# A nanobody against the helical face of YhbY

YhbY is a small bacterial RNA-binding protein involved in ribosome assembly, and the version studied here came from Spirochaetota. The binding site was a largely helical surface where acidic side chains lay alongside small and nonpolar ones.

Target sequence: METLKASDKKKLKQISHGMQPVIMLGKNGLTDALIKALKIELENHEVVKVRFQKFQDEKNDMIEGLASMTESTIIKIIGNVAVLYKKSSDPEKNIL

Starting nanobody (VHH): EVQLVESGGGLVQAGGSLRLSCVASGITLDNRFLAWYRQPPGNERDWVATIGRRRTWYADSVKGRFTVSRDNAKNTLYLQMNSLEPEDTATYYCWDTEDQIWGQGTLVTVSS

This is the structural model for those sequences.
């Protein structure tokens, strides 16, 4: 996998603007079901917003854990939303 | 620049134990989110365990049998694998979340 350049991260931030979160980190934390759902969304859309409704004291650790579990890159964290990126194995879905 | 080098793999009988090591250079592992992944022969790479700043996480398939840890003085990540099963046969990789860097892998073969 290629490492993201600063220009790539800027482009991904711009793409993420206006997107709605489709993955919710709830009271049960980092479950296998959550991880599987996030992997599917990353493979299909490459850029995914995750909203966390709990764990405000641990939010950064939980998001970094999710990135670690899904091979994804944290693009930005604002409030209770994180933007994650992973290149899809399908070249037709690549946005960079 | 940044490199991760795994070692400690080998052939072991079911029920046995191995400890894998991942030595880092070019970065300090302290407070980083680091993971072990494994790729069974002919299959996709799967997440095994993550060590973060204050917590560890494990895939359901390895909970209670595997322990991830780090030794900051040696700049080394460990995976202690106990009660090994044939299904644990895979090439094991360490992964640095921040820099998106893989090691080369170390093969673990668990015979029945």
């Amino acid at each position: 996998m290629e490492t993201l350049k600063a220009s790539d991260k800027k482009k991904l931030k711009q793409i993420s603007h206006g997107m709605q979160p489709v993955i919710m980190l709830g009271k049960n934390g980092l479950t296998d079901a959550l991880i599987k759902a996030l992997k599917i969304e990353l493979e299909n859309h490459e850029v995914v917003k995750v909203r966390f409704q709990k764990f405000q004291d641990e939010k950064n650790d939980m998001i970094e854990g999710l990135a670690s579990m899904t091979e994804s890159t944290i693009i930005k964290i604002i409030g209770n939303v994180a933007v994650l990126y992973k290149k899809s194995s399908d070249p037709e879905k690549n946005i960079l | 620049e940044v490199q991760l080098v795994e070692s400690g793999g080998g052939l072991v009988q079911a029920g046995g134990s191995l400890r894998l090591s991942c030595v880092a250079s070019g970065i300090t592992l302290d407070n980083r989110f680091l993971a072990w992944y494994r790729q069974p022969p002919g299959n996709e790479r799967d997440w095994v365990a993550t060590i973060g700043r204050r917590r560890t996480w494990y895939a359901d398939s390895v909970k209670g049998r595997f322990t991830v840890s780090r030794d900051n003085a040696k700049n080394t990540l460990y995976l202690q694998m106990n009660s090994l099963e044939p299904e644990d046969t895979a090439t094991y990789y360490c992964w640095d979340t921040e820099d998106q860097i893989w090691g080369q892998g170390t093969l673990v073969t668990v015979s029945s």

Numbering runs sequentially along each chain and follows no antibody scheme. The site centred on the target helix carrying D61, E64, G65, A67, S68 and M69, flanked by target loop residues E58 and E71. Residues below belong to the nanobody unless assigned to the target.

All structures and binding outcomes were computed, and none was measured experimentally. Each mutant was built on and compared with the current lead, the best design up to that point.

## CDR2 and the flanking loops

The first mutant, R53→F, replaced a CDR2 arginine that formed salt bridges with target D61 and E64. Predicted binding was weaker. The phenylalanine only grazed target D61, and the likely cost was the loss of charge pairing, which a neutral ring cannot supply.

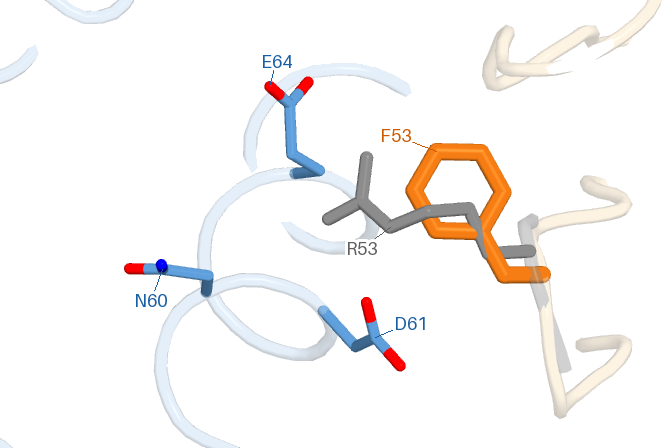
R53→F beside target N60, D61 and E64, with the old side chain in gray, the new one in orange and target residues in blue. Dashes in these pictures mark polar contacts in a single prediction; the text follows the consensus of the predictions, so the two can differ.

R53→L/T97→D removed the same arginine along with a CDR3 threonine that rested against target A67 and S68. Computed binding went down sharply, and the nanobody could not be placed reliably on the target. Losing a positive charge and adding a negative one plausibly opposed this acidic surface, although the two effects could not be separated.

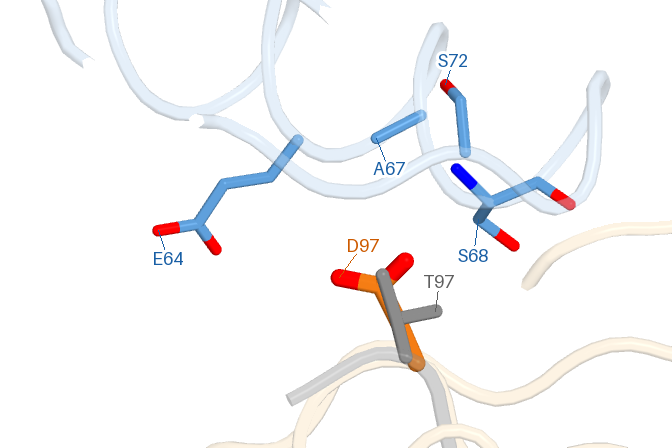
T97→D with target E64, A67, S68 and S72.

In CDR1, L34→D put a carboxylate in place of a leucine that only brushed target S68. Predicted binding was essentially unchanged, and the starting design remained the current lead. The aspartate was just as marginal a contact, suggesting that this side chain contributed little to recognition.

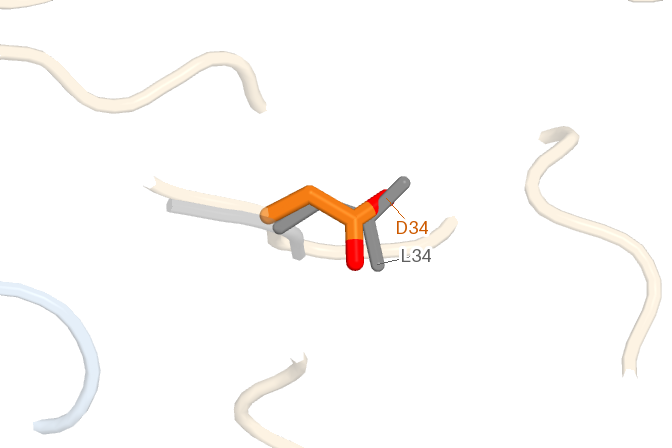
L34→D, with no target residue near enough to draw.

## The CDR3 base and the CDR2 rim

T56→I/W95→Y changed a CDR2 threonine with no persistent target contact and a CDR3 tryptophan that lay against target E71. The pair was predicted to stabilize the complex, and this mutant became the current lead. Y95 still lay against target E71, which gained a salt bridge from framework R45. D60 settled against target D32 and T97 gained a hydrogen bond to target S68, while Q100 lost one to the backbone of target S72. The smaller ring may have made room for R45, but neither edit was tested alone.

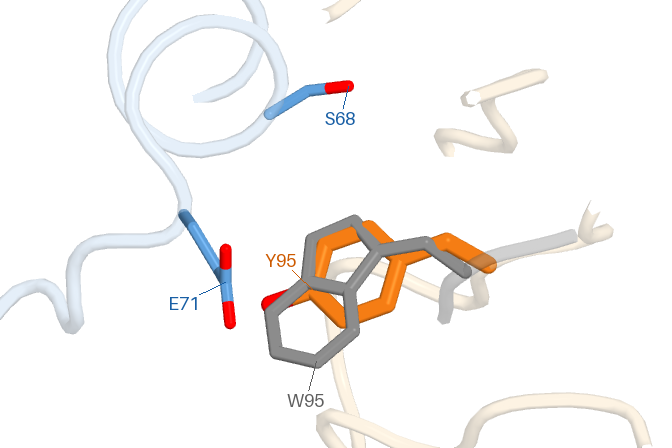
W95→Y with target S68 and E71.

R55→S shortened the CDR2 side chain that formed a salt bridge with target E58. The mutant was predicted to bind worse. Serine made no lasting contact, presumably because it had neither the reach nor the charge to engage that glutamate.

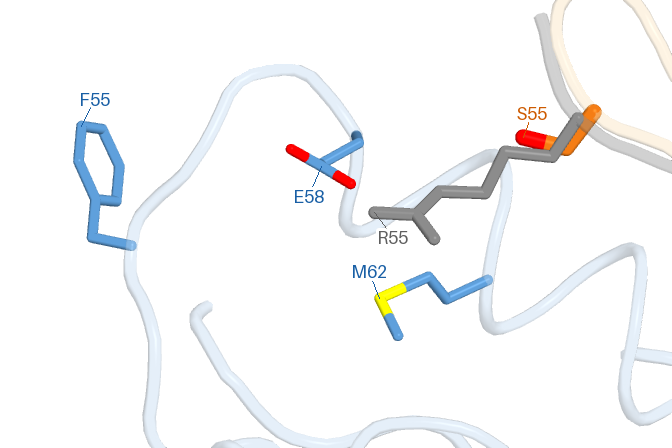
R55→S with target F55, E58 and M62.

Farther along CDR2, A59→V enlarged an alanine that had no regular partner on the target. Computed binding went up, and the edit was carried forward. Valine made only glancing contact with target D32. It may have filled a little space at the rim or steadied the neighbouring backbone, but so light a contact did not fully explain the gain.

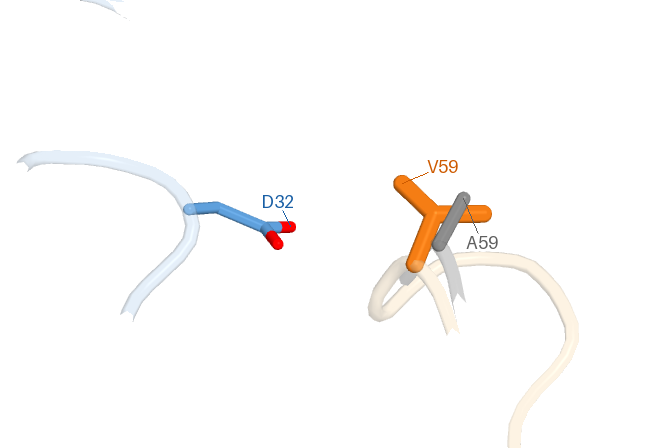
A59→V with target D32.

Q100→R altered a CDR3 glutamine that was hydrogen-bonded to target T73 and the backbone of target E71. The mutant was level with the current lead by the score and was not kept. Arginine retained the bond to target T73 and reached the backbone of target E2 instead of E71, apparently an even exchange.

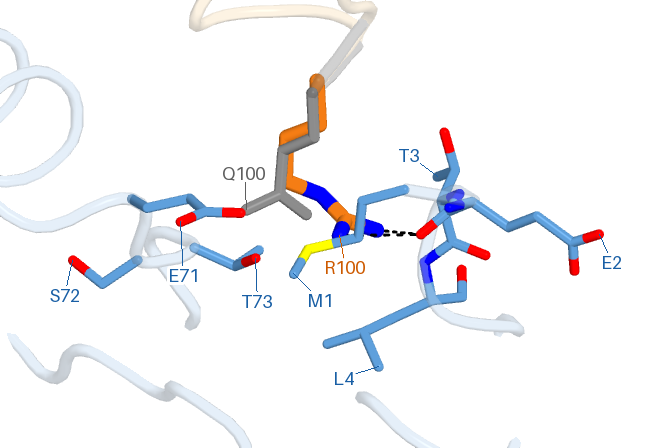
Q100→R with target residues including E2, T3, E71, S72 and T73.

## Across the central helix

T50→S removed a methyl group from a CDR2 threonine that both pressed against target S68 and hydrogen-bonded to it. The edit was predicted to destabilize the complex. Serine kept the hydrogen bond but lost the packing. Among other changes, R53 lost its salt bridge to target E64 and T97 its hydrogen bond to target S68. The methyl group therefore seemed to help seat the helix.

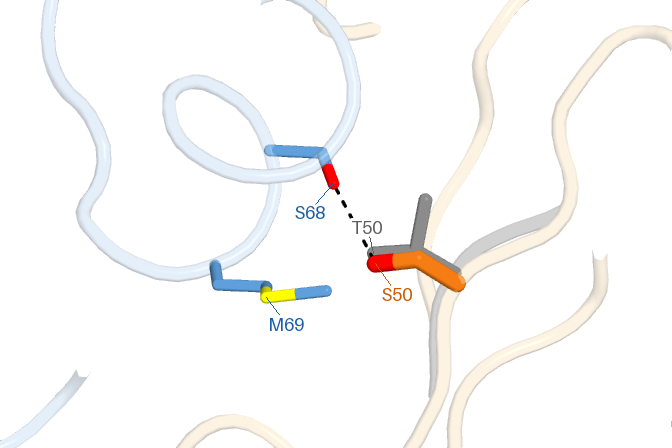
T50→S with target S68 and M69.

F33→L exchanged the CDR1 ring that lay across target D61, E64 and G65 for a branched aliphatic group. Predicted binding was much weaker. Leucine retained only target E64 of those partners, and the nanobody shifted its position. New backbone hydrogen bonds appeared, but the salt bridges from R53 to target D61 and from R55 to target E58 disappeared. Glycine leaves a shallow hollow on a helix, which a broad, flat ring probably covered better.

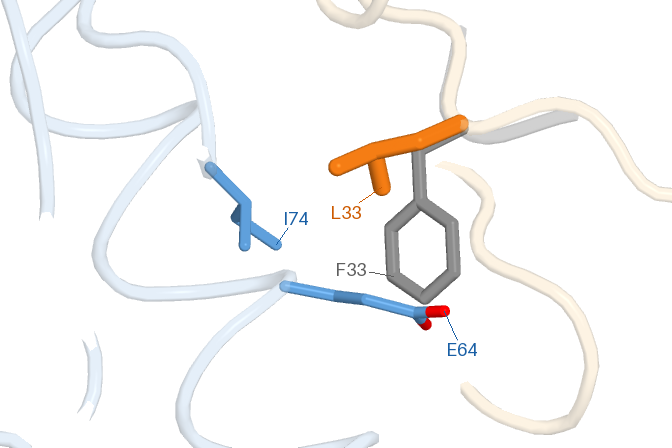
F33→L with target E64 and I74, the old binder superimposed on the new pose.

R53→L/R55→K changed two CDR2 arginines, the first paired with target D61 and E64 and the second with target E58. This mutant was inferior by the score. L53 merely skimmed target D61, and K55 scarcely reached target E58 despite its positive charge. The missing salt bridges were the likely cause, in keeping with the earlier single edits at both positions.

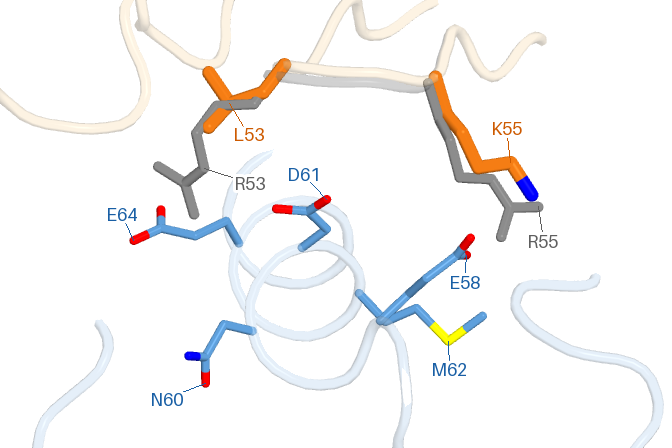
R53→L/R55→K with target E58, N60, D61, M62 and E64.

## The CDR3 edge

D99→L replaced a CDR3 aspartate in faint contact with target T3. The mutant was predicted to bind better and became the current lead. Leucine touched target T3 just as faintly, so the contacts offered no explanation. Removing a negative charge near an acidic site was one possible benefit, and a change in loop conformation was another.

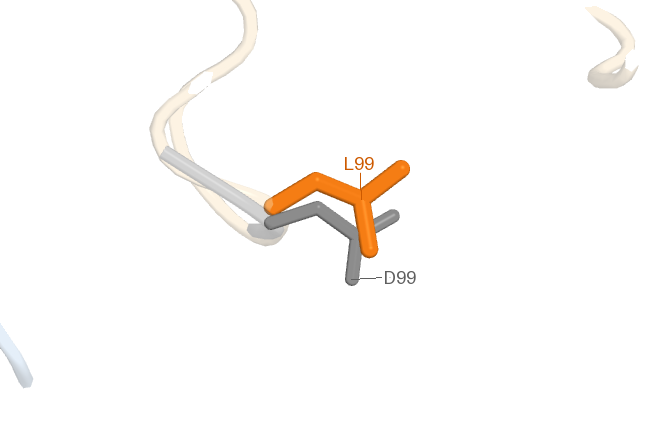
D99→L, with no target residue near enough to draw.

## CDR1 and the residues facing target S68

T50→V swapped the hydroxyl of the threonine bonded to and packed against target S68 for a methyl group. Computed binding held steady, and the current lead kept threonine. Valine lost the hydrogen bond but fitted against target S68 and M69. Elsewhere, D46 gained a salt bridge to target K39, and W47 lost contact with target I35. Set beside the serine result, this suggested that a compact, branched shape mattered more than the hydroxyl.

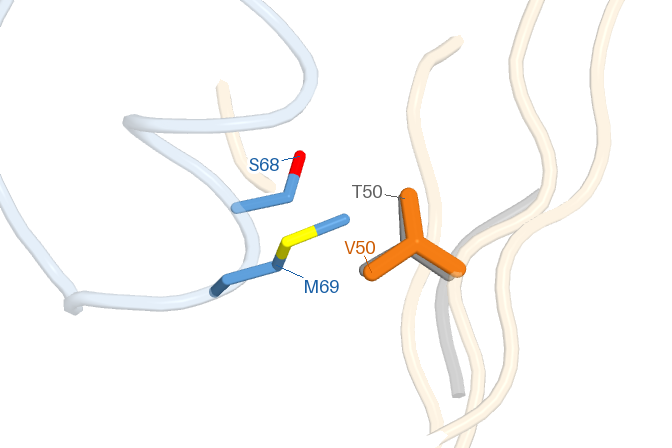
T50→V with target S68 and M69.

T50→I/T97→S enlarged one threonine and trimmed another. Both had packed against and hydrogen-bonded to target S68, and T97 also touched target A67. Computed binding went down. I50 contacted target S68 and M69, whereas S97 kept its hydrogen bond but no longer reached target A67. D46 paired with target K39, and D60 lost its packing and backbone hydrogen bond with target D32. Extra bulk at position 50, reduced packing at 97, or both could have been responsible.

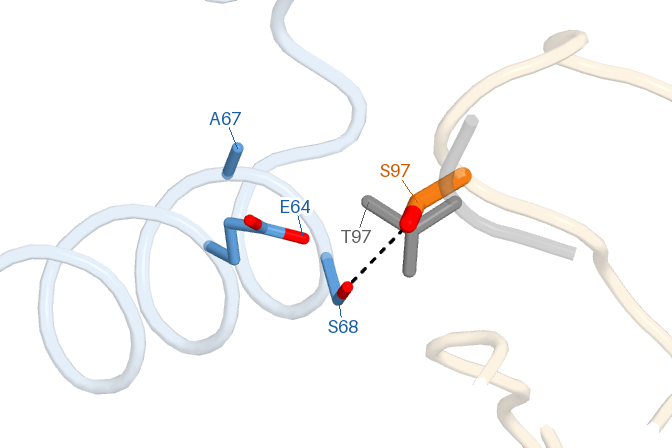
T97→S with target E64, A67 and S68.

F33→L/L34→I altered the ring covering target D61, E64 and G65 together with its neighbour, which lightly touched target S68. The mutant was predicted to bind far worse. L33 lay against target E64 and S68, I34 had no consistent contact, and the losses elsewhere included the salt bridge from R53 to target E64. Because F33→L alone had also been very costly, removal of the ring was the likelier cause.

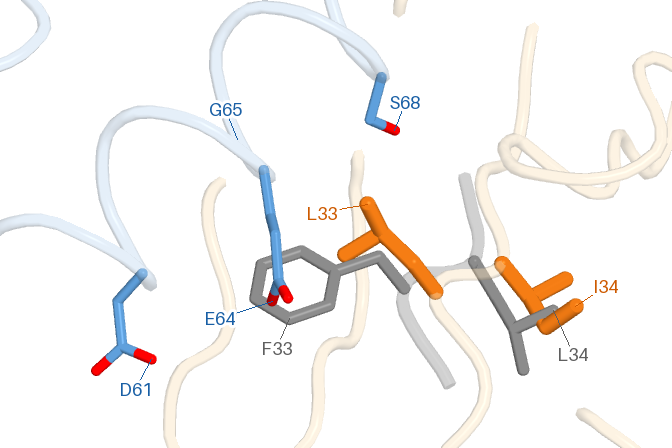
F33→L/L34→I with target D61, E64, G65 and S68.

Also in CDR1, N31→G removed a side chain that made no sustained contact with the target. Predicted binding stayed about the same, and the edit was not retained. Glycine likewise found no partner, consistent with a position outside the working interface.

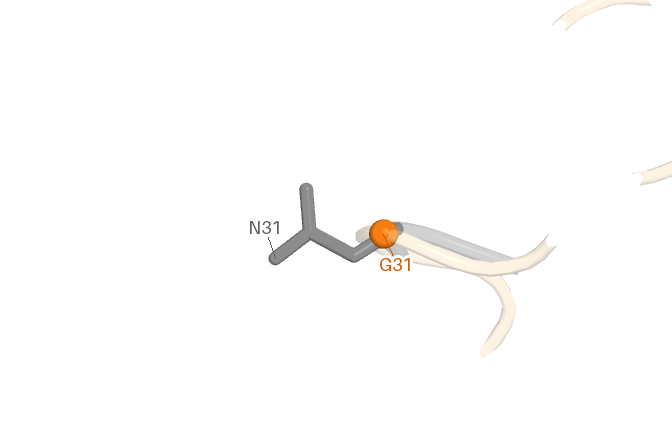
N31→G, with no target residue near enough to draw.

T50→N/R55→K replaced the threonine on target S68 and the arginine paired with target E58. Together the edits were predicted to destabilize the complex severely. This time K55 kept the salt bridge, while N50 touched target S68 without a hydrogen bond. F33 lost contact with target G65, W47 with target I35, and R53 lost its salt bridge to target D61. Asparagine may have fitted poorly and unsettled its neighbours, though a contribution from lysine could not be excluded.

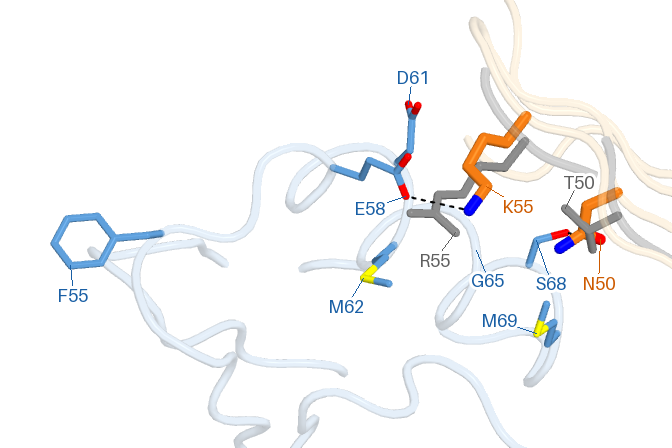
T50→N/R55→K with target residues including E58, D61, G65, S68 and M69.

T50→H/Y95→F put a ring in place of the threonine on target S68 and removed the hydroxyl from the tyrosine against target E71. The mutant was far inferior by the score. No dependable arrangement of the complex emerged, so its contacts could not be read. Crowding by histidine would fit the other results at position 50, but the tyrosine edit was never isolated.

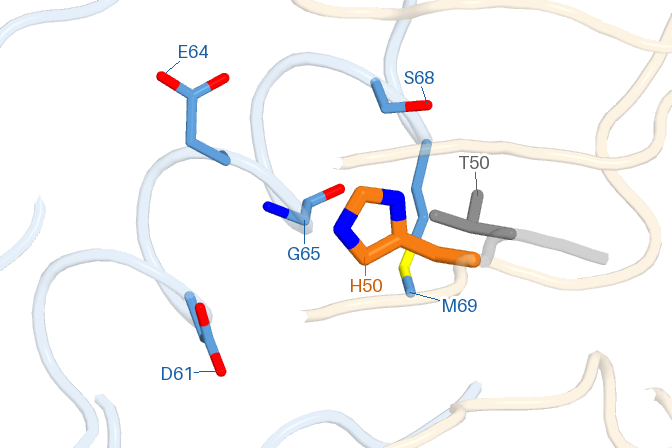
T50→H with target D61, E64, G65, S68 and M69.

## The interface as a whole

The best design carried T56→I/A59→V/W95→Y/D99→L. Its predicted binding was much stronger than that of the starting nanobody, and its interface was modelled with confidence.

Final sequence: EVQLVESGGGLVQAGGSLRLSCVASGITLDNRFLAWYRQPPGNERDWVATIGRRRIWYVDSVKGRFTVSRDNAKNTLYLQMNSLEPEDTATYYCYDTELQIWGQGTLVTVSS

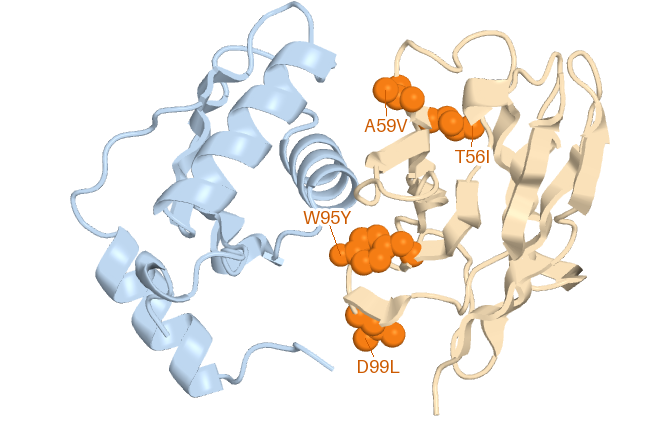
The final complex, with the target in pale blue, the binder in pale orange and side chains that differ from the start as orange spheres.

The predictions favored a close fit over the target's central helix, bordered by positive charge. At position 33 they preferred a flat phenylalanine ring across target D61, E64 and G65. At position 50 they preferred a small β-branched residue, threonine or valine, against target S68. Arginines at 53 and 55 suited the acidic patch of target E58, D61 and E64. R54 also paired with that patch, and Y37, W47 and W57 surrounded target M69, although none of these was varied.

Toward the end of the helix, the favored design kept T97 against target A67 and S68 and placed Y95, W102 and R45 around target E71. At the rim, the predictions favored valine at 59 and leucine at 99 despite little direct contact, while positions 31, 34 and 100 tolerated the single edits tried. They argued against neutralizing R53 or R55, replacing F33 with leucine, or trimming T50 to serine. On the less certain evidence of paired edits, they also disfavored larger side chains at 50 and an acid at 97.